# Nanobody design against a Ferrovibrio VapC toxin

The target is a VapC family toxin from a type II toxin-antitoxin system of Ferrovibrio sp., possibly a single domain of the protein.

Target sequence: MLPDFVLDASVAVAWCFGDERNQVLDNLEATLSERTAWVPVHWHGEVLNALYMTERRGRLDPARWPLLLKQLARYPLADDDGLPAMTSRAALDLARQYRLTVYDAAYLELALRRGLPLASLDNALVAAARAAGVETLL

The site combines helical surfaces (M86 to Y98, L112 to R114, R130 to A132) with loop residues L2 to D4, G115 to P117, G133 and E135. The binder is a 117-residue nanobody, numbered sequentially like the target.

Starting binder: QVQLQESGGGLVQPGGSLRLSCAASGSISSILTVGWYRQAPGKQREPVAISTKTGLPLYAEPVKGRFTISRDNAQNKVYLQMNSLKPEDTAVYYCWLKLRGESYPSWGQGTQVTVSS

In silico complex, binder last:
Amino acid sequence: MLPDFVLDASVAVAWCFGDERNQVLDNLEATLSERTAWVPVHWHGEVLNALYMTERRGRLDPARWPLLLKQLARYPLADDDGLPAMTSRAALDLARQYRLTVYDAAYLELALRRGLPLASLDNALVAAARAAGVETLL
Amino acid sequence: QVQLQESGGGLVQPGGSLRLSCAASGSISSILTVGWYRQAPGKQREPVAISTKTGLPLYAEPVKGRFTISRDNAQNKVYLQMNSLKPEDTAVYYCWLKLRGESYPSWGQGTQVTVSS
């Protein structure tokens, strides 16, 4: 069985656009039939906001929304159920240590707490993950 | 495969101290992260302390300032210094570590800590 992993919004957004895909991203998406992707509480809003900003810039056809929402809803996600006050304090500590936003540090905190690898296209988050001892899939 | 063995648990009075050790043996590749978890009777296993590869350790709020995680990479050992112990700290304490390339962390068998008068 493939291990679960922490999914950054950047990867999910990339899966929504053909010109952002490559073999590695396609292979990772295909493995979701055999594994669960873990996401922090804010992930859903982060993904929708990124897609909406792409629409506002004229690079996403509004007619695609029904298919995109269906695609996103089919991913096998596990929402993080950690205690918000405890996980938020740890995320803030990590944000300070690795010079991340608190939003990005929440991905790192989740990966550390569950011992899972991280999938992200954000270079700063990937660098921080490797420095902290979290394996990266991309 | 790596084997983890905890030691140093026992019975201690409130306000006392214990030092837990975790010795790693077997096929030890590059250690990425190490930590301690605990499980009280009837509760879920919960994180206590995580030592990242770089940076400062992370601690659960109930133990912050009282517990200190450290490691000796030359001897492949991980420690948890527990000061100012409270009855609420009573649990089985598990060592864990994540090796490079492993799908999931490796766990020890646990050591009992009991804080009681």

Every structure and binding outcome here is predicted by modelling, not measured. Each trial mutates the best design so far, called the baseline, and is compared with it.

## Trial 1: L32M and K53Y

With L32M in CDR1 and K53Y in CDR2, the design ranks far worse and has no reliable pose. Binder L32 packs against target G133 and E135, while binder K53 lies on A132 and G133 and forms a backbone hydrogen bond with A132. A flexible methionine or a bulky ring may disturb this close fit, but their effects cannot be separated.

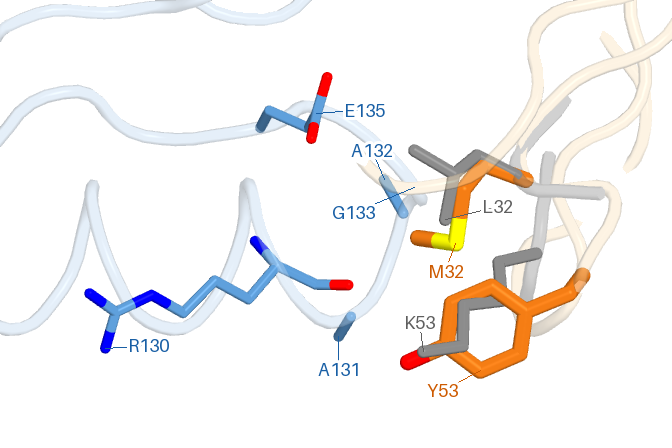
K53Y and L32M near target A132, G133 and E135, with old side chains gray, new ones orange and target residues blue. Only one of the repeated predictions is pictured each time, with dashes for its possible hydrogen bonds; the text goes by what most predictions agree on, which may be fewer bonds.

## Trial 2: T33P

T33P in CDR1 makes predicted affinity far lower, and the model cannot place the binder confidently. The threonine rests on target G133. Proline removes its hydroxyl and backbone NH and restricts the loop, which this baseline apparently does not accommodate.

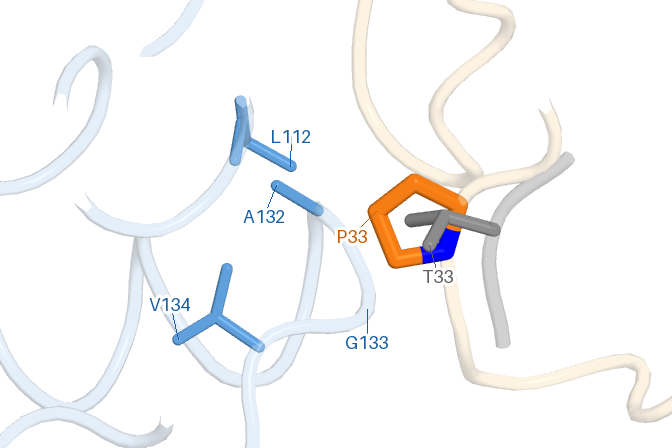
T33P with target L112, A132, G133 and V134.

## Trial 3: K53W

Under K53W alone, the modelled interface deteriorates sharply, leaving no dependable pose. Tryptophan could in principle keep the lysine's backbone bond to target A132, so the side chain is the likelier problem. Both aromatics tried here accompany large losses, suggesting that a slender residue fits better beside target A132 and G133.

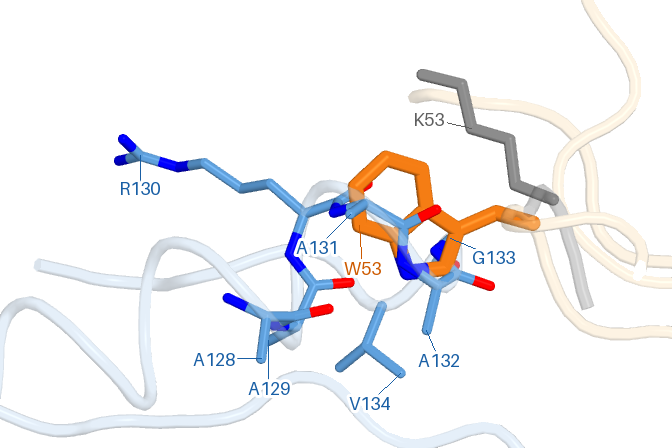
K53W beside the target stretch from A128 to V134.

## Trial 4: L58I and R100K

Combining L58I in CDR2 with R100K in CDR3 ranks better. Binder L58 packs on target L94, and isoleucine, branching closer to the backbone, reaches A90 as well. Position 100 only grazes target E135 with either basic residue. The broader hydrophobic contact is a plausible cause, though it is not isolated. Both mutations enter the baseline.

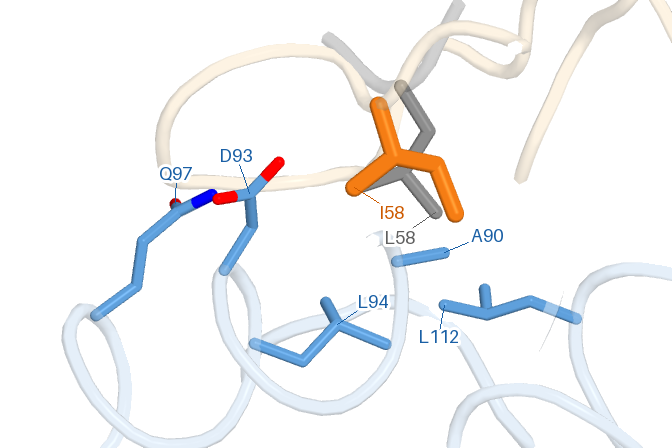
L58I among target A90, D93, L94, Q97 and L112.

## Trial 5: T54D and K100R

T54D in CDR2, together with the reversion K100R, gives far lower predicted affinity and no trustworthy pose. Binder T54 hydrogen bonds through its backbone to target Y98, and through both backbone and hydroxyl to the A131 backbone. Aspartate changes that group's charge and shape, while arginine restores a peripheral residue present at the start. The loss cannot be assigned to either alone.

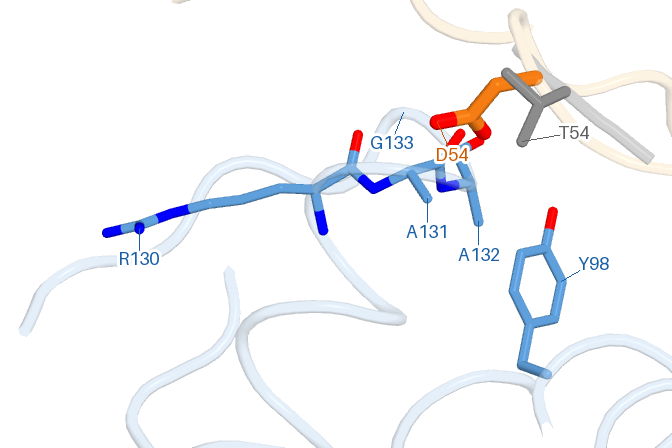
T54D near target Y98, R130, A131 and A132.

## Trial 6: I58N and K100S

The design carrying I58N and K100S ranks far worse, with its placement uncertain. Asparagine puts a polar amide where binder I58 covers target A90 and L94, and serine removes a positive charge at the fringe of target E135. Losing the hydrophobic contact seems the likelier cost, although this pair does not prove it.

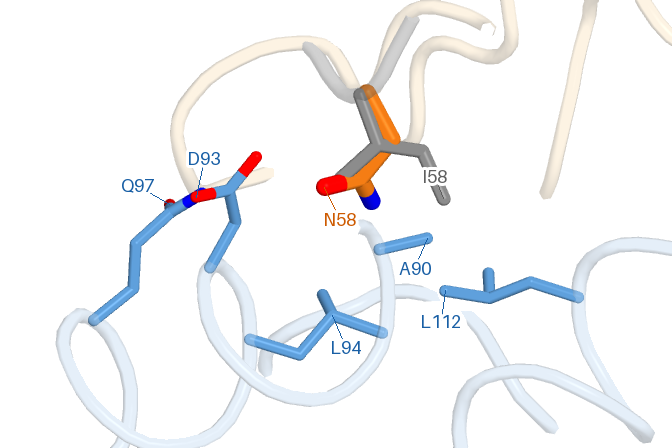
I58N facing target A90, D93 and L94.

## Trial 7: L56F and S103G

The modelled interface improves with L56F in CDR2 and S103G in CDR3. Phenylalanine keeps the leucine's backbone hydrogen bond to target Q97 and adds packing against that residue. Glycine gives up the serine's packing on target P3 and only brushes P3, G115, L116 and P117. The ring's larger surface, a freer CDR3 or both may help. Both are carried forward.

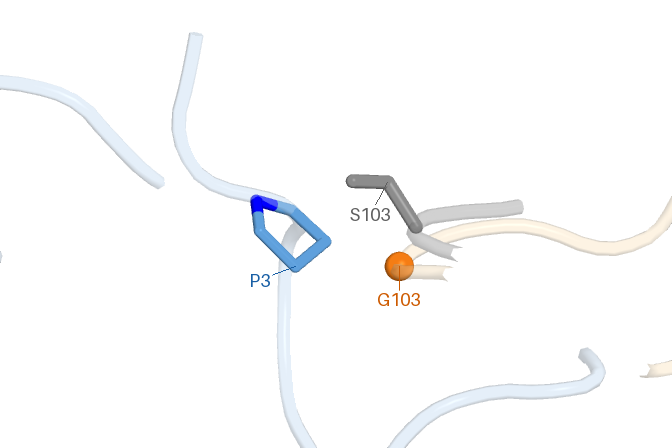
S103G next to target P3.

## Trial 8: L32Q and F56Y

Predicted affinity is far lower with L32Q and F56Y, and no convincing pose emerges. Glutamine replaces the leucine lying on target G133 and E135, and tyrosine adds a hydroxyl to the ring against target Q97. Each makes a nonpolar contact more polar, so either could be responsible.

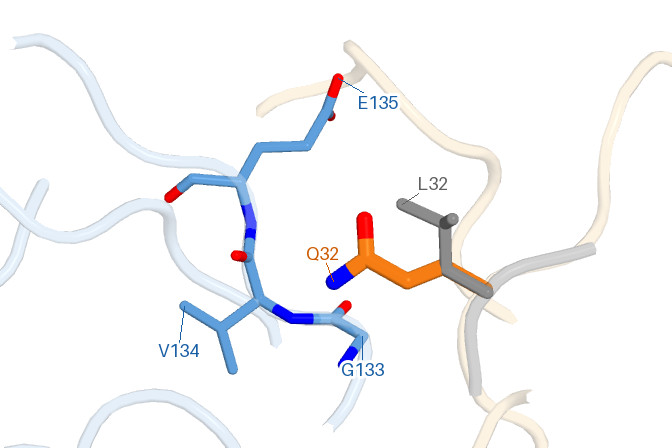
L32Q beside target G133, V134 and E135.

## Trial 9: L32A

On its own, L32A ranks far worse and leaves the binding pose unresolved. Alanine is nonpolar but probably too short to cover target G133 and E135 as leucine does. Leucine's size and shape appear to matter, which also fits the paired trials with methionine and glutamine.

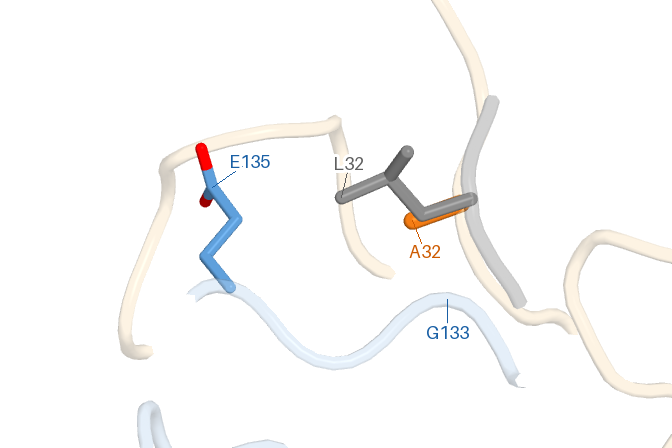
L32A with target G133 and E135.

## Trial 10: G55I

G55I in CDR2 causes the modelled interface to deteriorate severely, with no credible pose remaining. Binder G55 makes only glancing contact with target Q97 and Y98. A branched side chain may crowd them, or the loop may need backbone angles that glycine reaches more easily.

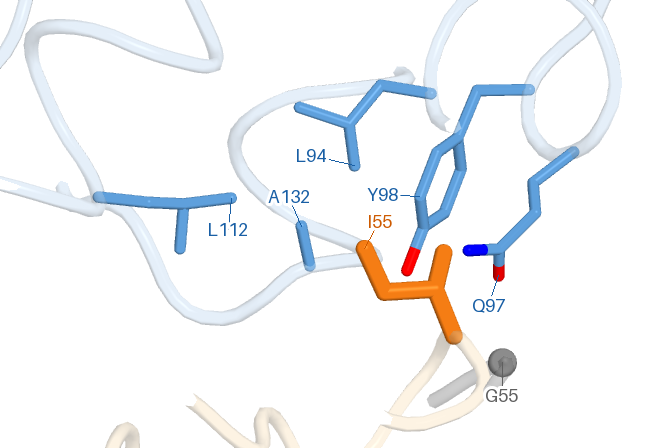
G55I near target L94, Q97, Y98 and L112.

## Trial 11: T54D

With T54D as the only mutation, predicted affinity is higher. The threonine's hydrogen bonds and packing with target A131 give way to an aspartate that packs on target Y98 and hydrogen bonds to it through its side chain. A carboxylate is a good acceptor for a tyrosine hydroxyl.

Nearby, binder T33 gains packing on target L112, binder T52 packs on Y98, and binder K53 hydrogen bonds to the R130 backbone. Binder K53 loses its packing on A132, and binder F56 its backbone bond to Q97. D54 joins the baseline. The loss in trial 5 therefore seems to depend on context: that variant had R100 and lacked F56 and G103.

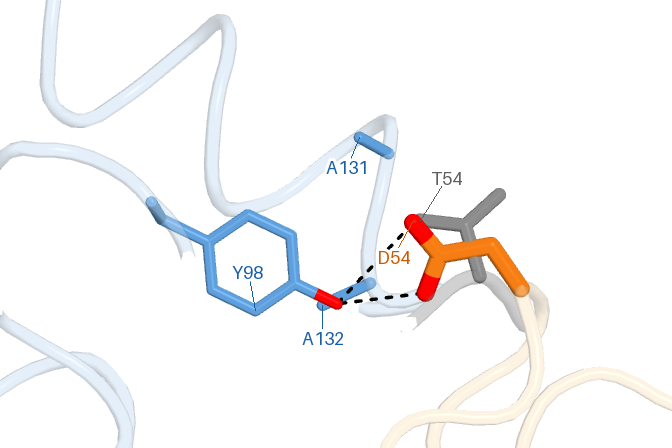
T54D with target Y98, A131 and A132.

## Trial 12: T33S and F56L

Pairing T33S with F56L ranks far worse, and the model settles on no clear pose. In this baseline, binder T33 packs on target L112 and G133, while binder F56 spans target D93, L94 and Q97. Both substitutions shrink a packing side chain, a plausible cost whose division between them is unknown.

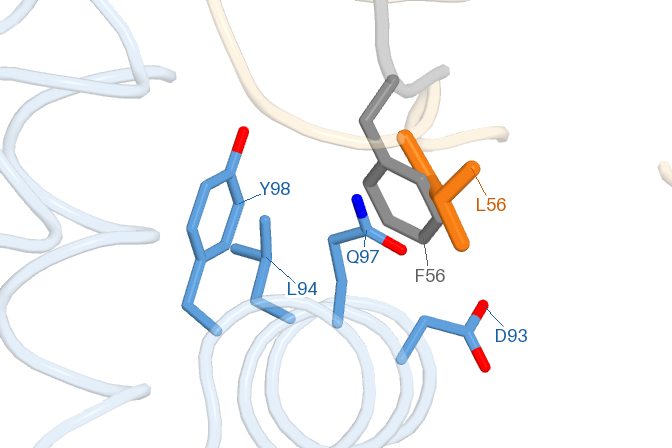
F56L against target D93, L94, Q97 and Y98.

## Trial 13: T33P, I58L and E102A

T33P, I58L and the CDR3 mutation E102A together give far lower predicted affinity and no reliable pose. They alter the residue on target L112 and G133, the branching over target A90 and L94, and an acid that skims target E135. Proline is a suspect given trial 2, but the combination does not single it out.

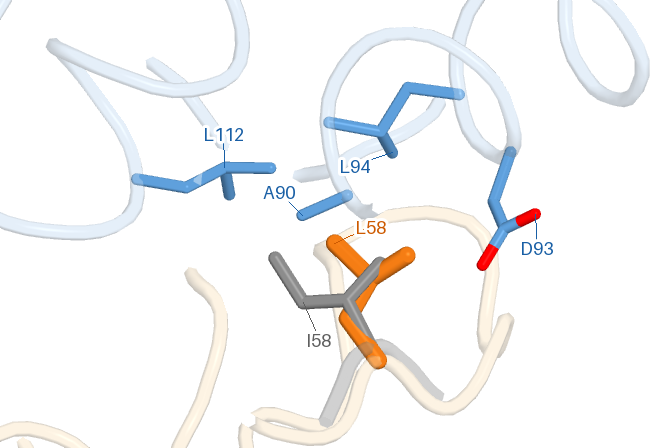
I58L near target A90, D93, L94 and L112.

## Trial 14: T33P

When T33P is made alone on this baseline, the modelled interface deteriorates sharply and the pose becomes uncertain. Replacing the threonine against target L112 and G133 is thus enough to produce a loss like that of trial 13. Proline's backbone constraint may be at odds with the surrounding sequence.

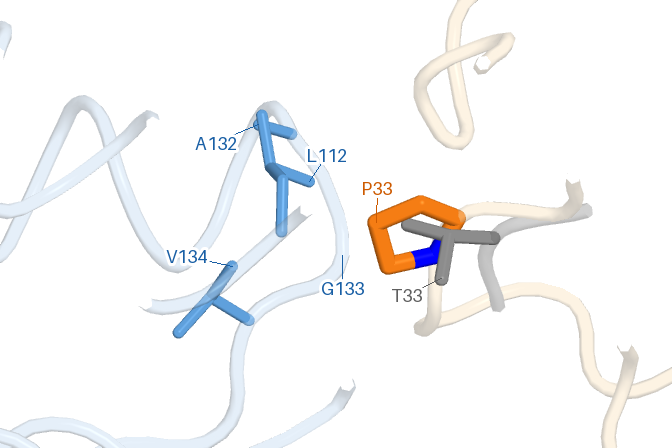
T33P beside target L112, A132, G133 and V134.

## Trial 15: E102A

E102A alone ranks about the same, so the baseline keeps its glutamate. Either residue makes only marginal contact with target E135. Removing a negative charge near another acid might be expected to help, but this position seems too peripheral to matter much.

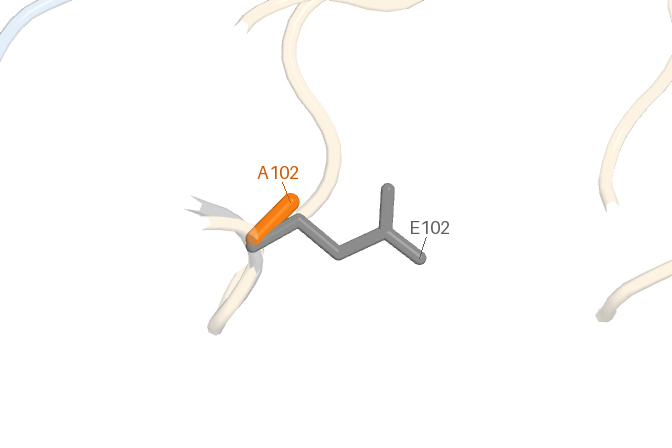
E102A, with no target residue close enough to be drawn.

## Trial 16: T33P, P57K and I58L

T33P, the CDR2 mutation P57K and I58L make predicted affinity higher. Binder P33 packs on target L112 and G133 as threonine did, and binder L58 covers A90 and L94 as isoleucine did. Position 57 has no persistent target contact before or after. Binder D54 gains packing and a backbone hydrogen bond with target A131, while binder T52 loses packing on target Y98, and binder W96 and K98 lose it on G115.

The contacts do not explain why proline at 33 is now tolerated. Removing the proline at 57 may let CDR2 adjust, but P57K is never tested alone. All three mutations pass into the baseline.

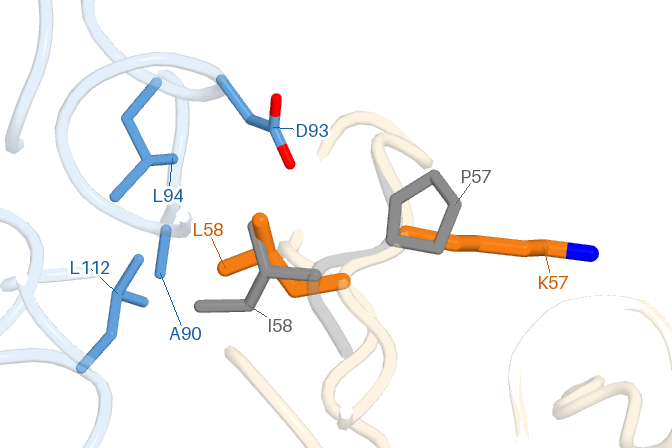
I58L and P57K with target A90, D93, L94 and L112.

## Trial 17: T52I, D54Y and G103F

The variant with T52I, D54Y and G103F ranks far worse and lacks a dependable pose. Binder T52 hydrogen bonds to target Y98 and packs on L112 and A132, and binder D54 engages both Y98 and A131. Isoleucine removes the hydroxyl, tyrosine swaps the carboxylate for a large ring, and phenylalanine adds bulk near target P3 and G115 to P117. Lost hydrogen bonds or crowding at any of these positions could be the cause.

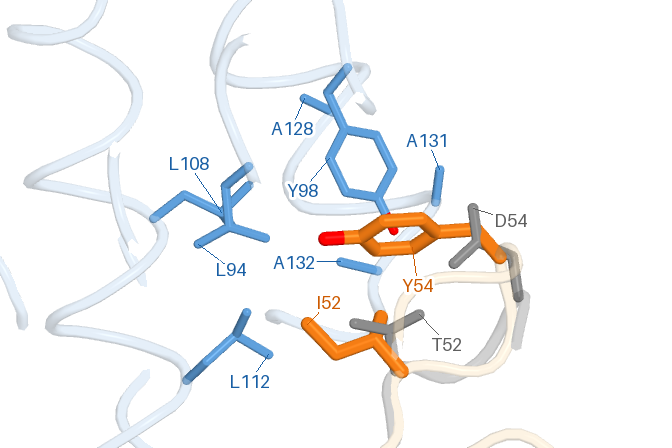
D54Y and T52I among target L94, Y98, L112, A131 and A132.

## Trial 18: P33M

P33M gives lower predicted affinity, though the binder retains a pose. Methionine still packs on target L112 but contacts V134 in place of G133. A compact residue appears to suit this spot better than a long, flexible one, and proline stays.

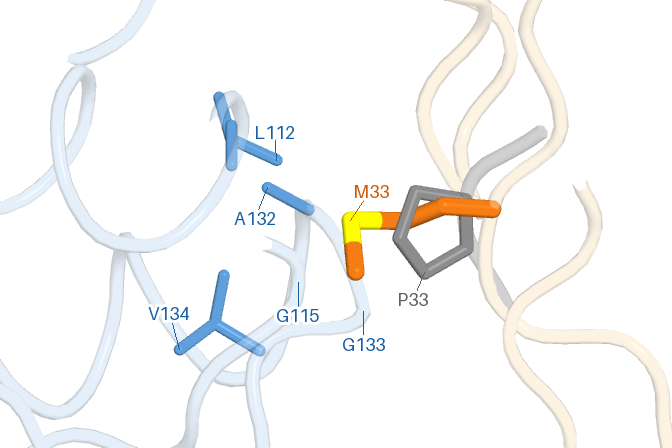
P33M near target L112, G133 and V134.

## The final design

The best design comes from trial 16. It ranks far better than the start and has a confidently predicted interface. Its net mutations are T33P, T54D, L56F, P57K, R100K and S103G.

Final binder: QVQLQESGGGLVQPGGSLRLSCAASGSISSILPVGWYRQAPGKQREPVAISTKDGFKLYAEPVKGRFTISRDNAQNKVYLQMNSLKPEDTAVYYCWLKLKGEGYPSWGQGTQVTVSS

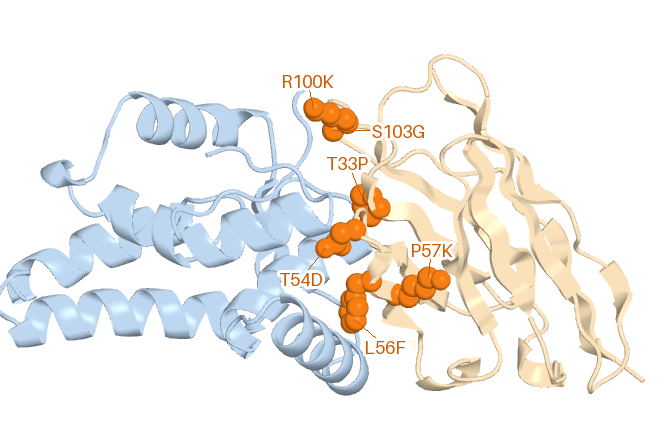
The final complex, with the target pale blue, the binder pale orange and side chains that differ from the start as orange spheres.

## What the predictions favor

Around target L112 and A131 to E135, the predictions favor a close fit: leucine at binder 32, a compact residue at 33 and lysine at 53, which bonds to the backbone of target R130 and A132. Target Y98 is served by small polar partners, binder T52 and D54, with glycine kept at 55. The helix from target A90 to Q97 takes nonpolar cover from phenylalanine at binder 56 and leucine or isoleucine at 58.

Other contacts are present in the final model but never tested by mutation. Binder E61, K64 and K98 form salt bridges with target R89, D93 and E135 respectively, although K64 also sits near the like-charged R89. Binder Y37 hydrogen bonds to the target R113 backbone and binder G101 to target E135, while binder Y104 packs on target P3 and L116 and bonds to the D4 backbone.

The clearest things to avoid are alanine at binder 32, methionine at 33, tryptophan at 53 and isoleucine at 55. Polar replacements at 32, 56 and 58 and added bulk at 52, 54 and 103 also look unfavorable, but only on evidence from combined mutations. P33 and D54 each appear in both gains and large losses, so the predictions support them only in a suitable surrounding sequence, with P33 favored only alongside K57 and L58.